Researcher: The target is a RyR domain-containing protein from Adlercreutzia, possibly just one domain of it.

Target sequence: MLPFSYSCAAFTASEVECLAILEHRRWLRERQHAGWRYGVMKDVATKRSPYLVPWEELPDRAKEWNRSAVRSIPSLLASVNLAVVK

Starting nanobody, numbered sequentially like the target: QVKLQESGGGLVQPGGSLRLSCASSVPISSFFFNGWYRQAPGKQRELVAGIILEVITLYADSVKGRFTISRDDAKNTVFLQMNSLTTEDTAVYYCNALTLDHGSYSDYWGQGTQVTVSS

Predicted structure:
Amino acid sequence: MLPFSYSCAAFTASEVECLAILEHRRWLRERQHAGWRYGVMKDVATKRSPYLVPWEELPDRAKEWNRSAVRSIPSLLASVNLAVVK
Amino acid sequence: QVKLQESGGGLVQPGGSLRLSCASSVPISSFFFNGWYRQAPGKQRELVAGIILEVITLYADSVKGRFTISRDDAKNTVFLQMNSLTTEDTAVYYCNALTLDHGSYSDYWGQGTQVTVSS
């Protein structure tokens, strides 16, 4: 694949936090559409997850998974060679 | 099971316009990424335009200002408006979507729709 021009400033800490919340909301919608509901323990057979909670109730380690996904956006875009428009 | 169906391709003269559609069998709001790729004869597939998290819009430099990606959540459809077409835009255009699940990616592709720009 021929590279395209790539221009993306690194996200600030507050931008990372905002986008991480949006990713969690996207994940919630996708899981709920697929029939998943809250459960104390993850159980694929019954479609239960302890992470099907509002952002404010999410454990710090799970919040960090969302933040890591956001921080990876520039690398993802570099692999597809696109410019980012905020 | 996620299915994507493209439509709107065809033959058009240079300077003309086309609008591509990609209908999804599931809500498009559930995707981390919705986008369009193209593959011209003798070339590798390249990303043309995309939307990440409904907030970040992407365009290849070669199409900026001429192409516009948009979405209609109520119709579960992603669009690519293509204006000021040139012969270099001739390609098969593919709809793509990605989902994320805490470290895993799943991607979905349409069958492709041919766009031919010829005088």

The structures are computed, as is every verdict on whether binding rises, falls or holds; nothing is measured.

What do P27K and E54Y do in the first trial?

Modeller: They are predicted to impair binding. Binder P27 in CDR1 rests against target H33, and E54 in CDR2 forms a salt bridge with target R29. Neither replacement keeps a steady contact, and the nanobody shifts. Tyrosine cannot supply glutamate's charge, though either swap could be responsible.

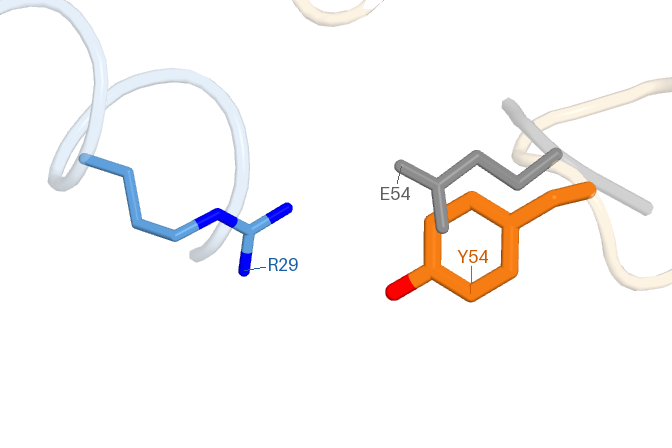
E54Y near target R29, with the old side chain gray, the new one orange and target residues blue. Each close-up shows one of several predicted models, with close polar atoms joined by dashes; the description keeps to bonds found in a majority of the models.

Researcher: What about F31I with L53G?

Modeller: Computed binding goes down sharply. Binder F31 in CDR1 only grazes target R26, but L53 in CDR2 nestles against target L19, E23 and R26. Glycine removes that side chain and loosens the backbone, a plausible cause. The variant cannot be placed reliably, so its contacts are unknown.

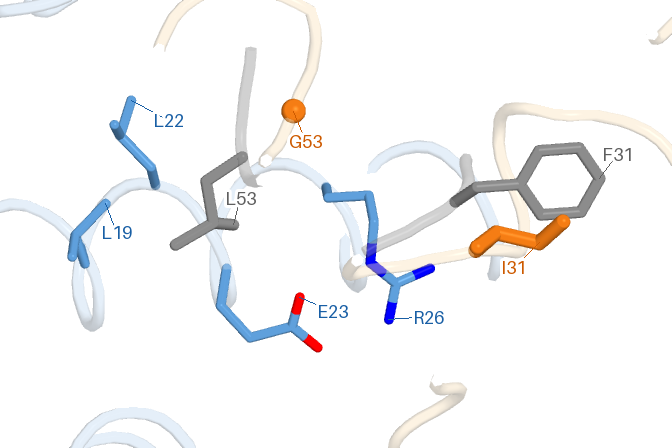
L53G and F31I with target L19, L22, E23 and R26.

Researcher: And F31S with T57S?

Modeller: The predicted effect is negative. Binder position 31 still grazes target R26, and S57 in CDR2 gains a faint touch on target F4. The nanobody moves, losing CDR1 contacts with target R29 and E30. The smaller side chains may support the loops less well; their own contacts explain little.

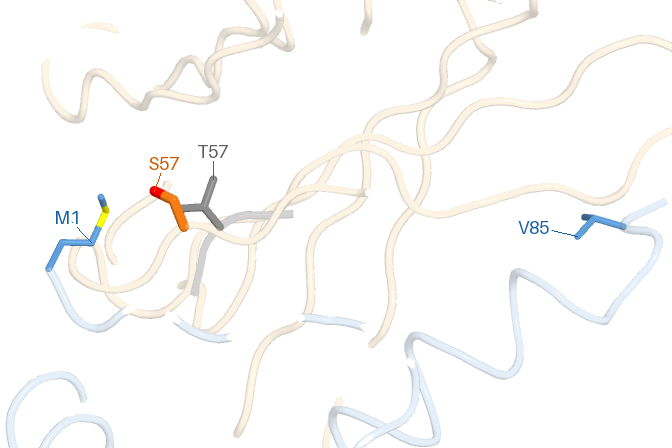
T57S with target M1 and V85.

Researcher: How do V26T and L53W fare?

Modeller: They are expected to hurt. Binder position 26 loses its light touch on target H33. W53 keeps target L19 and E23, hydrogen-bonds to the latter and reaches V70 and I73, but leaves R26. The binder's salt bridge and backbone hydrogen bond to target R29 disappear, perhaps because accommodating the large ring displaces the loops.

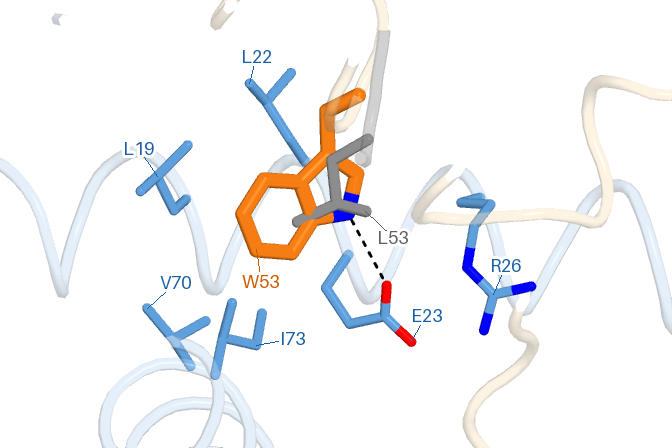
L53W with target L19, L22, E23, R26, V70 and I73.

Researcher: What happens with V26L and Y59S?

Modeller: Predicted binding is essentially unchanged. Only a marginal touch on target H33 goes, and binder position 59 in CDR2 has no steady partner either way. The starting sequence remains the working design.

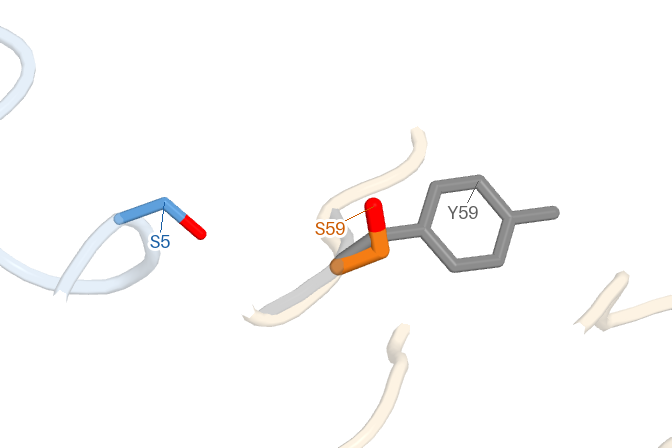
Y59S near target S5, with the old binder laid onto the new pose.

Researcher: What about T99L and L100N in CDR3?

Modeller: Computed binding goes up by a large margin, and this becomes the working design. Binder N100 keeps the backbone hydrogen bond to target R26 and adds a hydrogen bond to E23, whose carboxylate suits an amide donor better than leucine. L99 brushes target R26 and E30, where threonine had no steady contact. As the nanobody resettles, its F32 also meets target E23. The swaps share the credit.

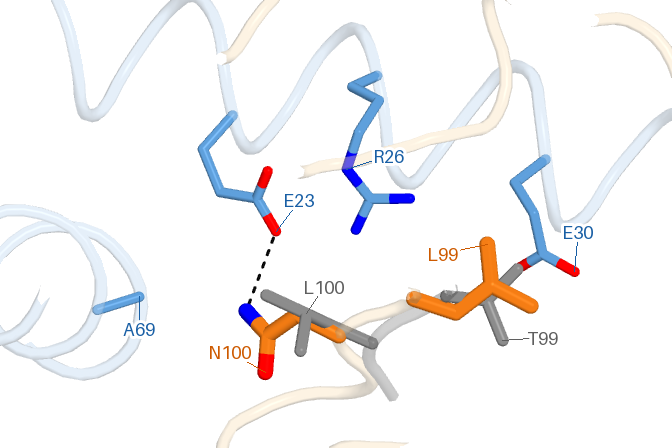
L100N and T99L with target E23, R26, E30 and A69.

Researcher: And L53S with L58H, both in CDR2?

Modeller: Predicted binding is greatly reduced. Binder S53 hydrogen-bonds to target E23 but gives up leucine's packing against L19, E23 and R26. H58 sits more firmly against target L77, yet the nanobody shifts and loses contacts with target L22 and H33. A hydrogen bond seems a poor substitute for that nonpolar bulk.

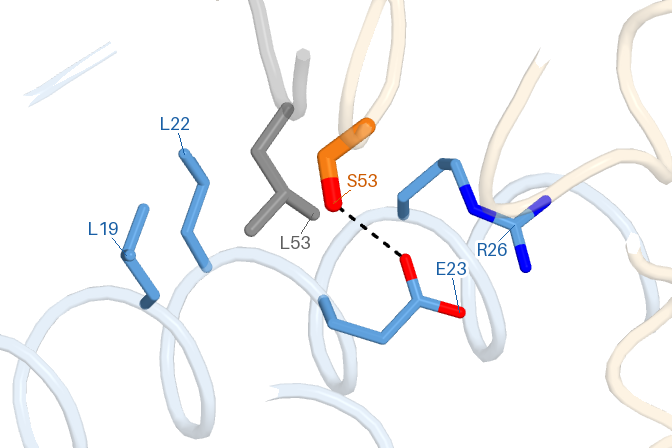
L53S with target L19, L22, E23 and R26.

Researcher: What do N100S and Y105F do in CDR3?

Modeller: The predicted effect is about neutral, and neither is kept. Binder S100 preserves asparagine's hydrogen bonds to target E23 and R26, suggesting that either small donor can serve. F105 retains tyrosine's contact with target L76 and adds A69, without a net gain.

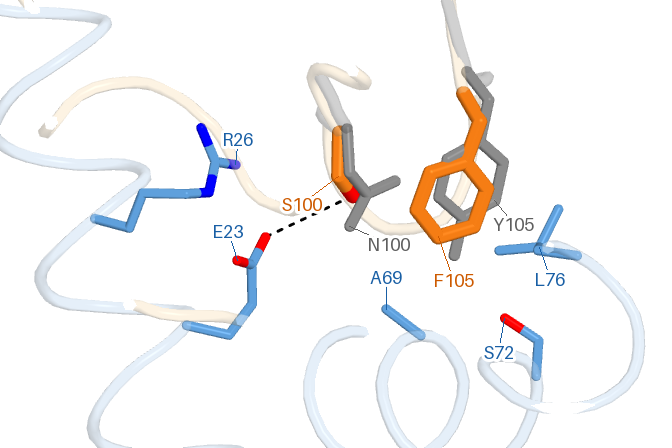
N100S and Y105F with target E23, R26, A69, S72 and L76.

Researcher: How about L98R and S106T in the same loop?

Modeller: They are expected to hurt badly. Binder L98 lies against target V80, whereas arginine hydrogen-bonds to target S72 and leans on L76. The nanobody moves and CDR1 loses several of its holds. T106, like serine, has no steady partner, so I suspect the long, charged side chain on a nonpolar patch.

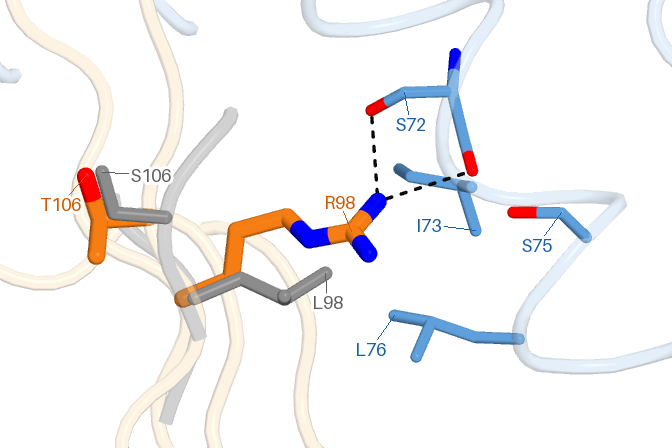
L98R and S106T with target S72, I73, S75 and L76, the old binder laid onto the new pose.

Researcher: What if S106T comes with S30L?

Modeller: Predicted binding is improved, and both enter the working design. Binder L30 in CDR1 keeps the backbone hydrogen bond to target R26 and extends serine's packing from E30 to R29 and H33. Even charged side chains have nonpolar stems that leucine can cover. T106 still has no steady contact, making L30 the likelier contributor, though it is not tested alone.

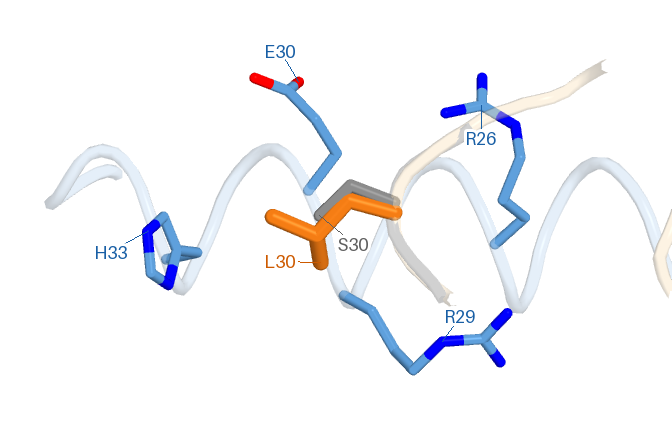
S30L with target R26, R29, E30 and H33.

Researcher: And I28L with Y105F?

Modeller: The predicted effect is positive, so the working design takes both. Binder F105 again adds target A69 to L76, and binder F32 now reaches A69 too. Position 28 in CDR1 has no steady contact but might influence the loop's shape. Since Y105F also appeared in a neutral pair, I cannot credit it alone.

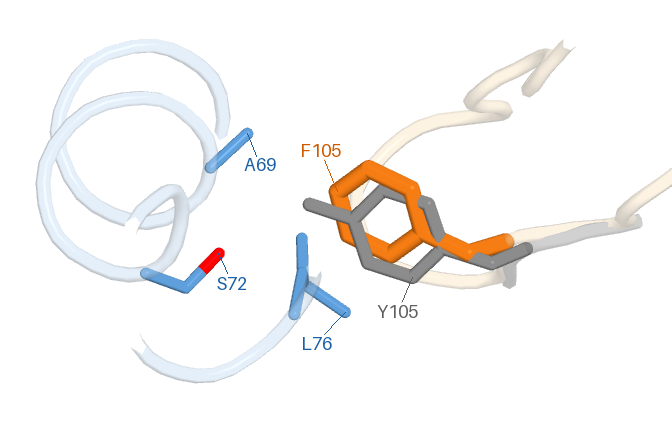
Y105F with target A69, S72 and L76.

Researcher: What do F32Y and I56W give?

Modeller: Computed binding goes down. Binder Y32 in CDR1 keeps phenylalanine's contacts with target E23, R26, A69 and I73 and hydrogen-bonds to the A69 backbone. W56 in CDR2 adds target L2 and E15 to F11 and L19. These gains do not explain the decline; burying a hydroxyl or fitting a larger ring may carry a cost.

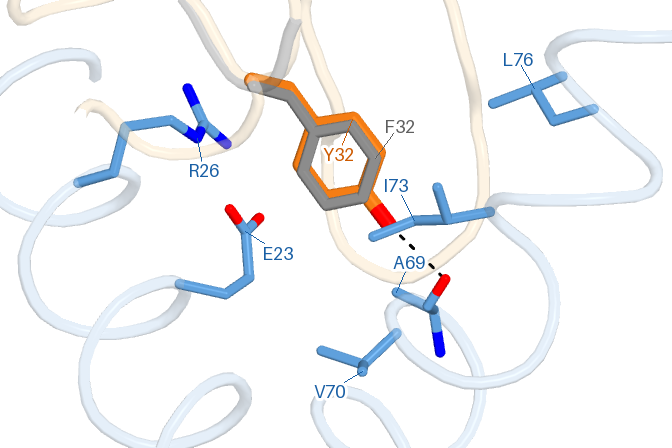
F32Y with target E23, R26, A69, V70, I73 and L76.

Researcher: How do L53F and E54R fare?

Modeller: They are predicted to impair binding severely, and no dependable binding arrangement emerges. Binder R54 would put a positive charge where glutamate pairs with target R29, while F53 puts a rigid ring in leucine's place beside target L19. Repulsion and poor fit are both plausible.

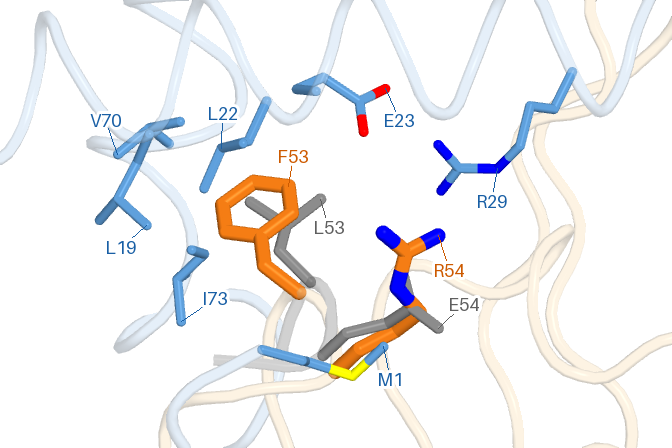
L53F and E54R with target M1, L19, L22, E23, R29, V70 and I73, the variant laid onto the earlier design's pose.

Researcher: What about F32Q and I56L?

Modeller: Predicted binding is reduced. Binder Q32 hydrogen-bonds to target E23 and still meets I73, but loses R26 and A69. L56 keeps target F11 and L19 and adds L2, while binder L99 loses target E30. Glutamine probably fills the space between the target's helices less well than phenylalanine.

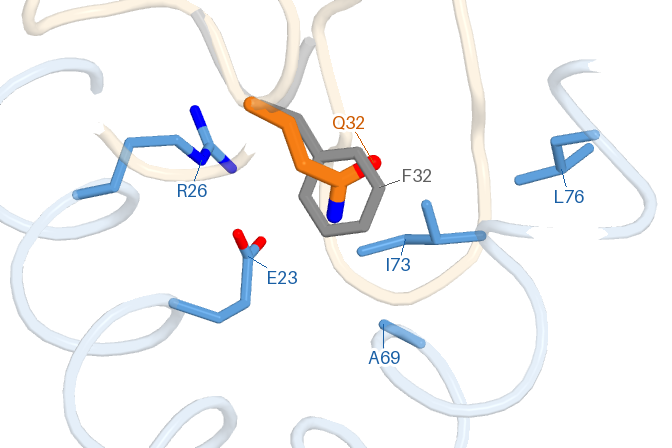
F32Q with target E23, R26, A69, I73 and L76.

Researcher: And L53Y with F105W?

Modeller: The pair is expected to hurt. Binder Y53 contacts target L19, L22 and E23, hydrogen-bonding to E23, but leaves R26. W105 keeps target A69 and L76. The nanobody shifts and its salt bridge to target R29 breaks, as with tryptophan at 53, hinting that large rings there disturb the neighboring E54.

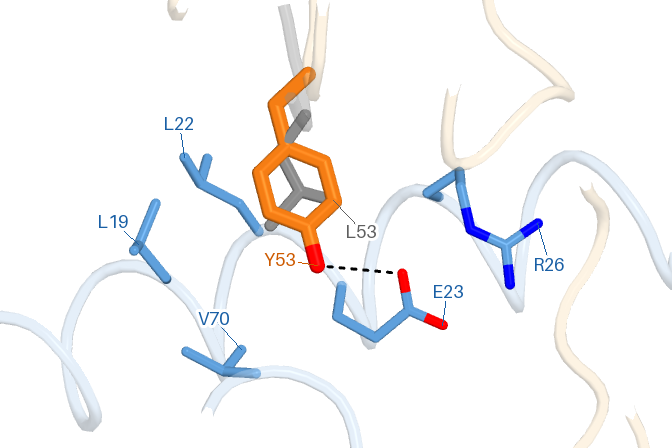
L53Y with target L19, L22, E23, R26 and V70.

Researcher: What happens with F31A and H102D?

Modeller: The predicted effect is negative. Binder position 31 still skims target R26. H102 in CDR3 lies against the target's aromatic W27, Y51 and W65; aspartate loses W65, meets K42 and hydrogen-bonds to S49, with the nanobody docked differently. A ring may suit this cluster better, though losing F31 could also matter.

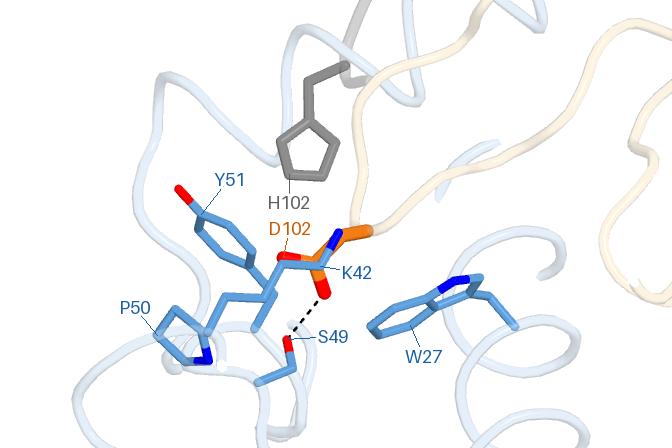
H102D with target W27, K42, S49, P50 and Y51, the old binder laid onto the new pose.

Researcher: And L53Y paired with F105D?

Modeller: Computed binding goes down steeply. Binder D105 loses target A69 and L76, Y53 retains only target E23, and CDR1 loses contacts as the nanobody shifts. This differs from the earlier L53Y variant only at 105, so in that setting the predictions favor tryptophan over aspartate, probably because the patch is nonpolar.

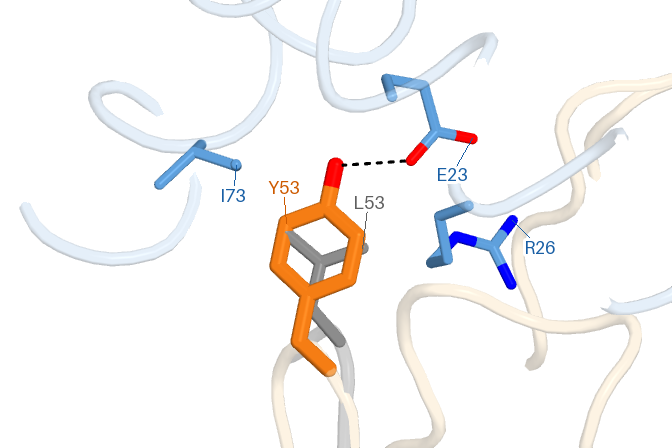
L53Y with target E23, R26 and I73, the old binder laid onto the new pose.

Researcher: What do L58D and Y59F do?

Modeller: Predicted binding stays about level, so neither is kept. Binder position 58 trades packing against target Y6 for a faint touch on L77, and 59 still has no steady partner. This end of CDR2 appears tolerant.

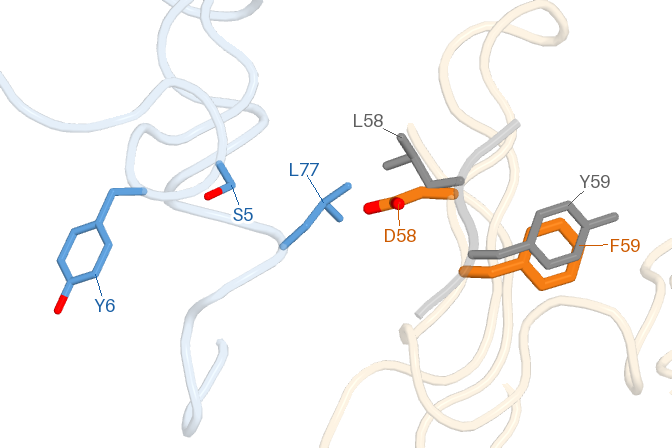
L58D and Y59F with target S5, Y6 and L77.

Researcher: How about D101I and D107M in CDR3?

Modeller: They are predicted to impair binding. Binder D101 hydrogen-bonds to target W27, which isoleucine's side chain cannot do; it merely brushes W27, E30 and R31. M107 gains faint touches on target S79, A83 and V84, while binder L99 loses target E30. Such loose contacts probably fail to replace the hydrogen bond.

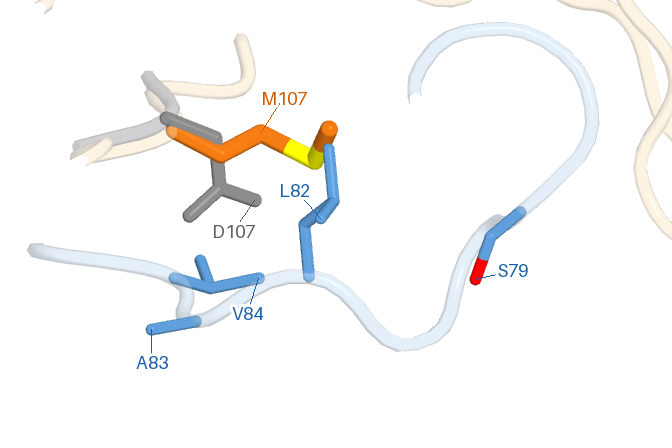
D107M with target S79, L82, A83 and V84.

Researcher: Which design is best overall?

Modeller: The working design carrying I28L, S30L, T99L, L100N, Y105F and S106T. Its predicted binding is greatly improved over the start, and its interface is modelled with confidence.

Final sequence: QVKLQESGGGLVQPGGSLRLSCASSVPLSLFFFNGWYRQAPGKQRELVAGIILEVITLYADSVKGRFTISRDDAKNTVFLQMNSLTTEDTAVYYCNALLNDHGSFTDYWGQGTQVTVSS

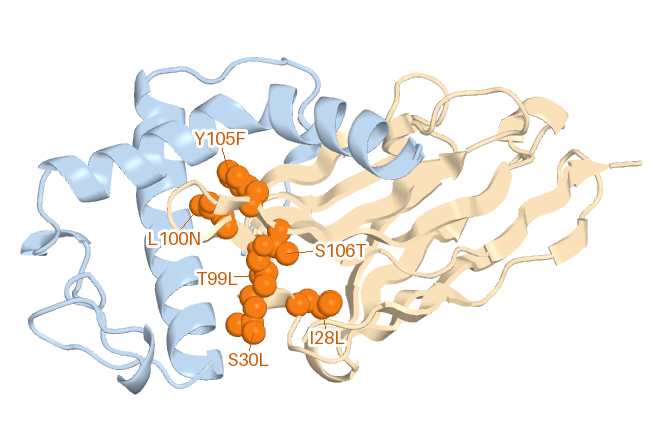
The final complex, target pale blue and binder pale orange, with side chains that differ from the start as orange spheres.

Researcher: What does this target want from a binder?

Modeller: The predictions favor nonpolar cover over its helices, with a few well-placed polar partners, although paired swaps leave individual contributions uncertain. They favor binder L30 across target R29, E30 and H33, F32 between target E23, R26, A69 and I73, and L53 against target L19, E23 and R26. Binder L98 and F105 cover target V80, A69 and L76, while H102 meets the aromatic cluster around target W65.

The favored polar partners are binder E54 for target R29, a small donor such as asparagine or serine at binder 100 for target E23, and binder D101 for target W27. Binder positions 58 and 59 look more forgiving.

The predictions argue against shrinking binder L53 or making it aromatic, removing the acid at 54, making 32 more polar, or putting charge at 98 or 105. Extra hydrogen bonds repeatedly fail to improve predicted binding when existing packing or the salt bridge is lost.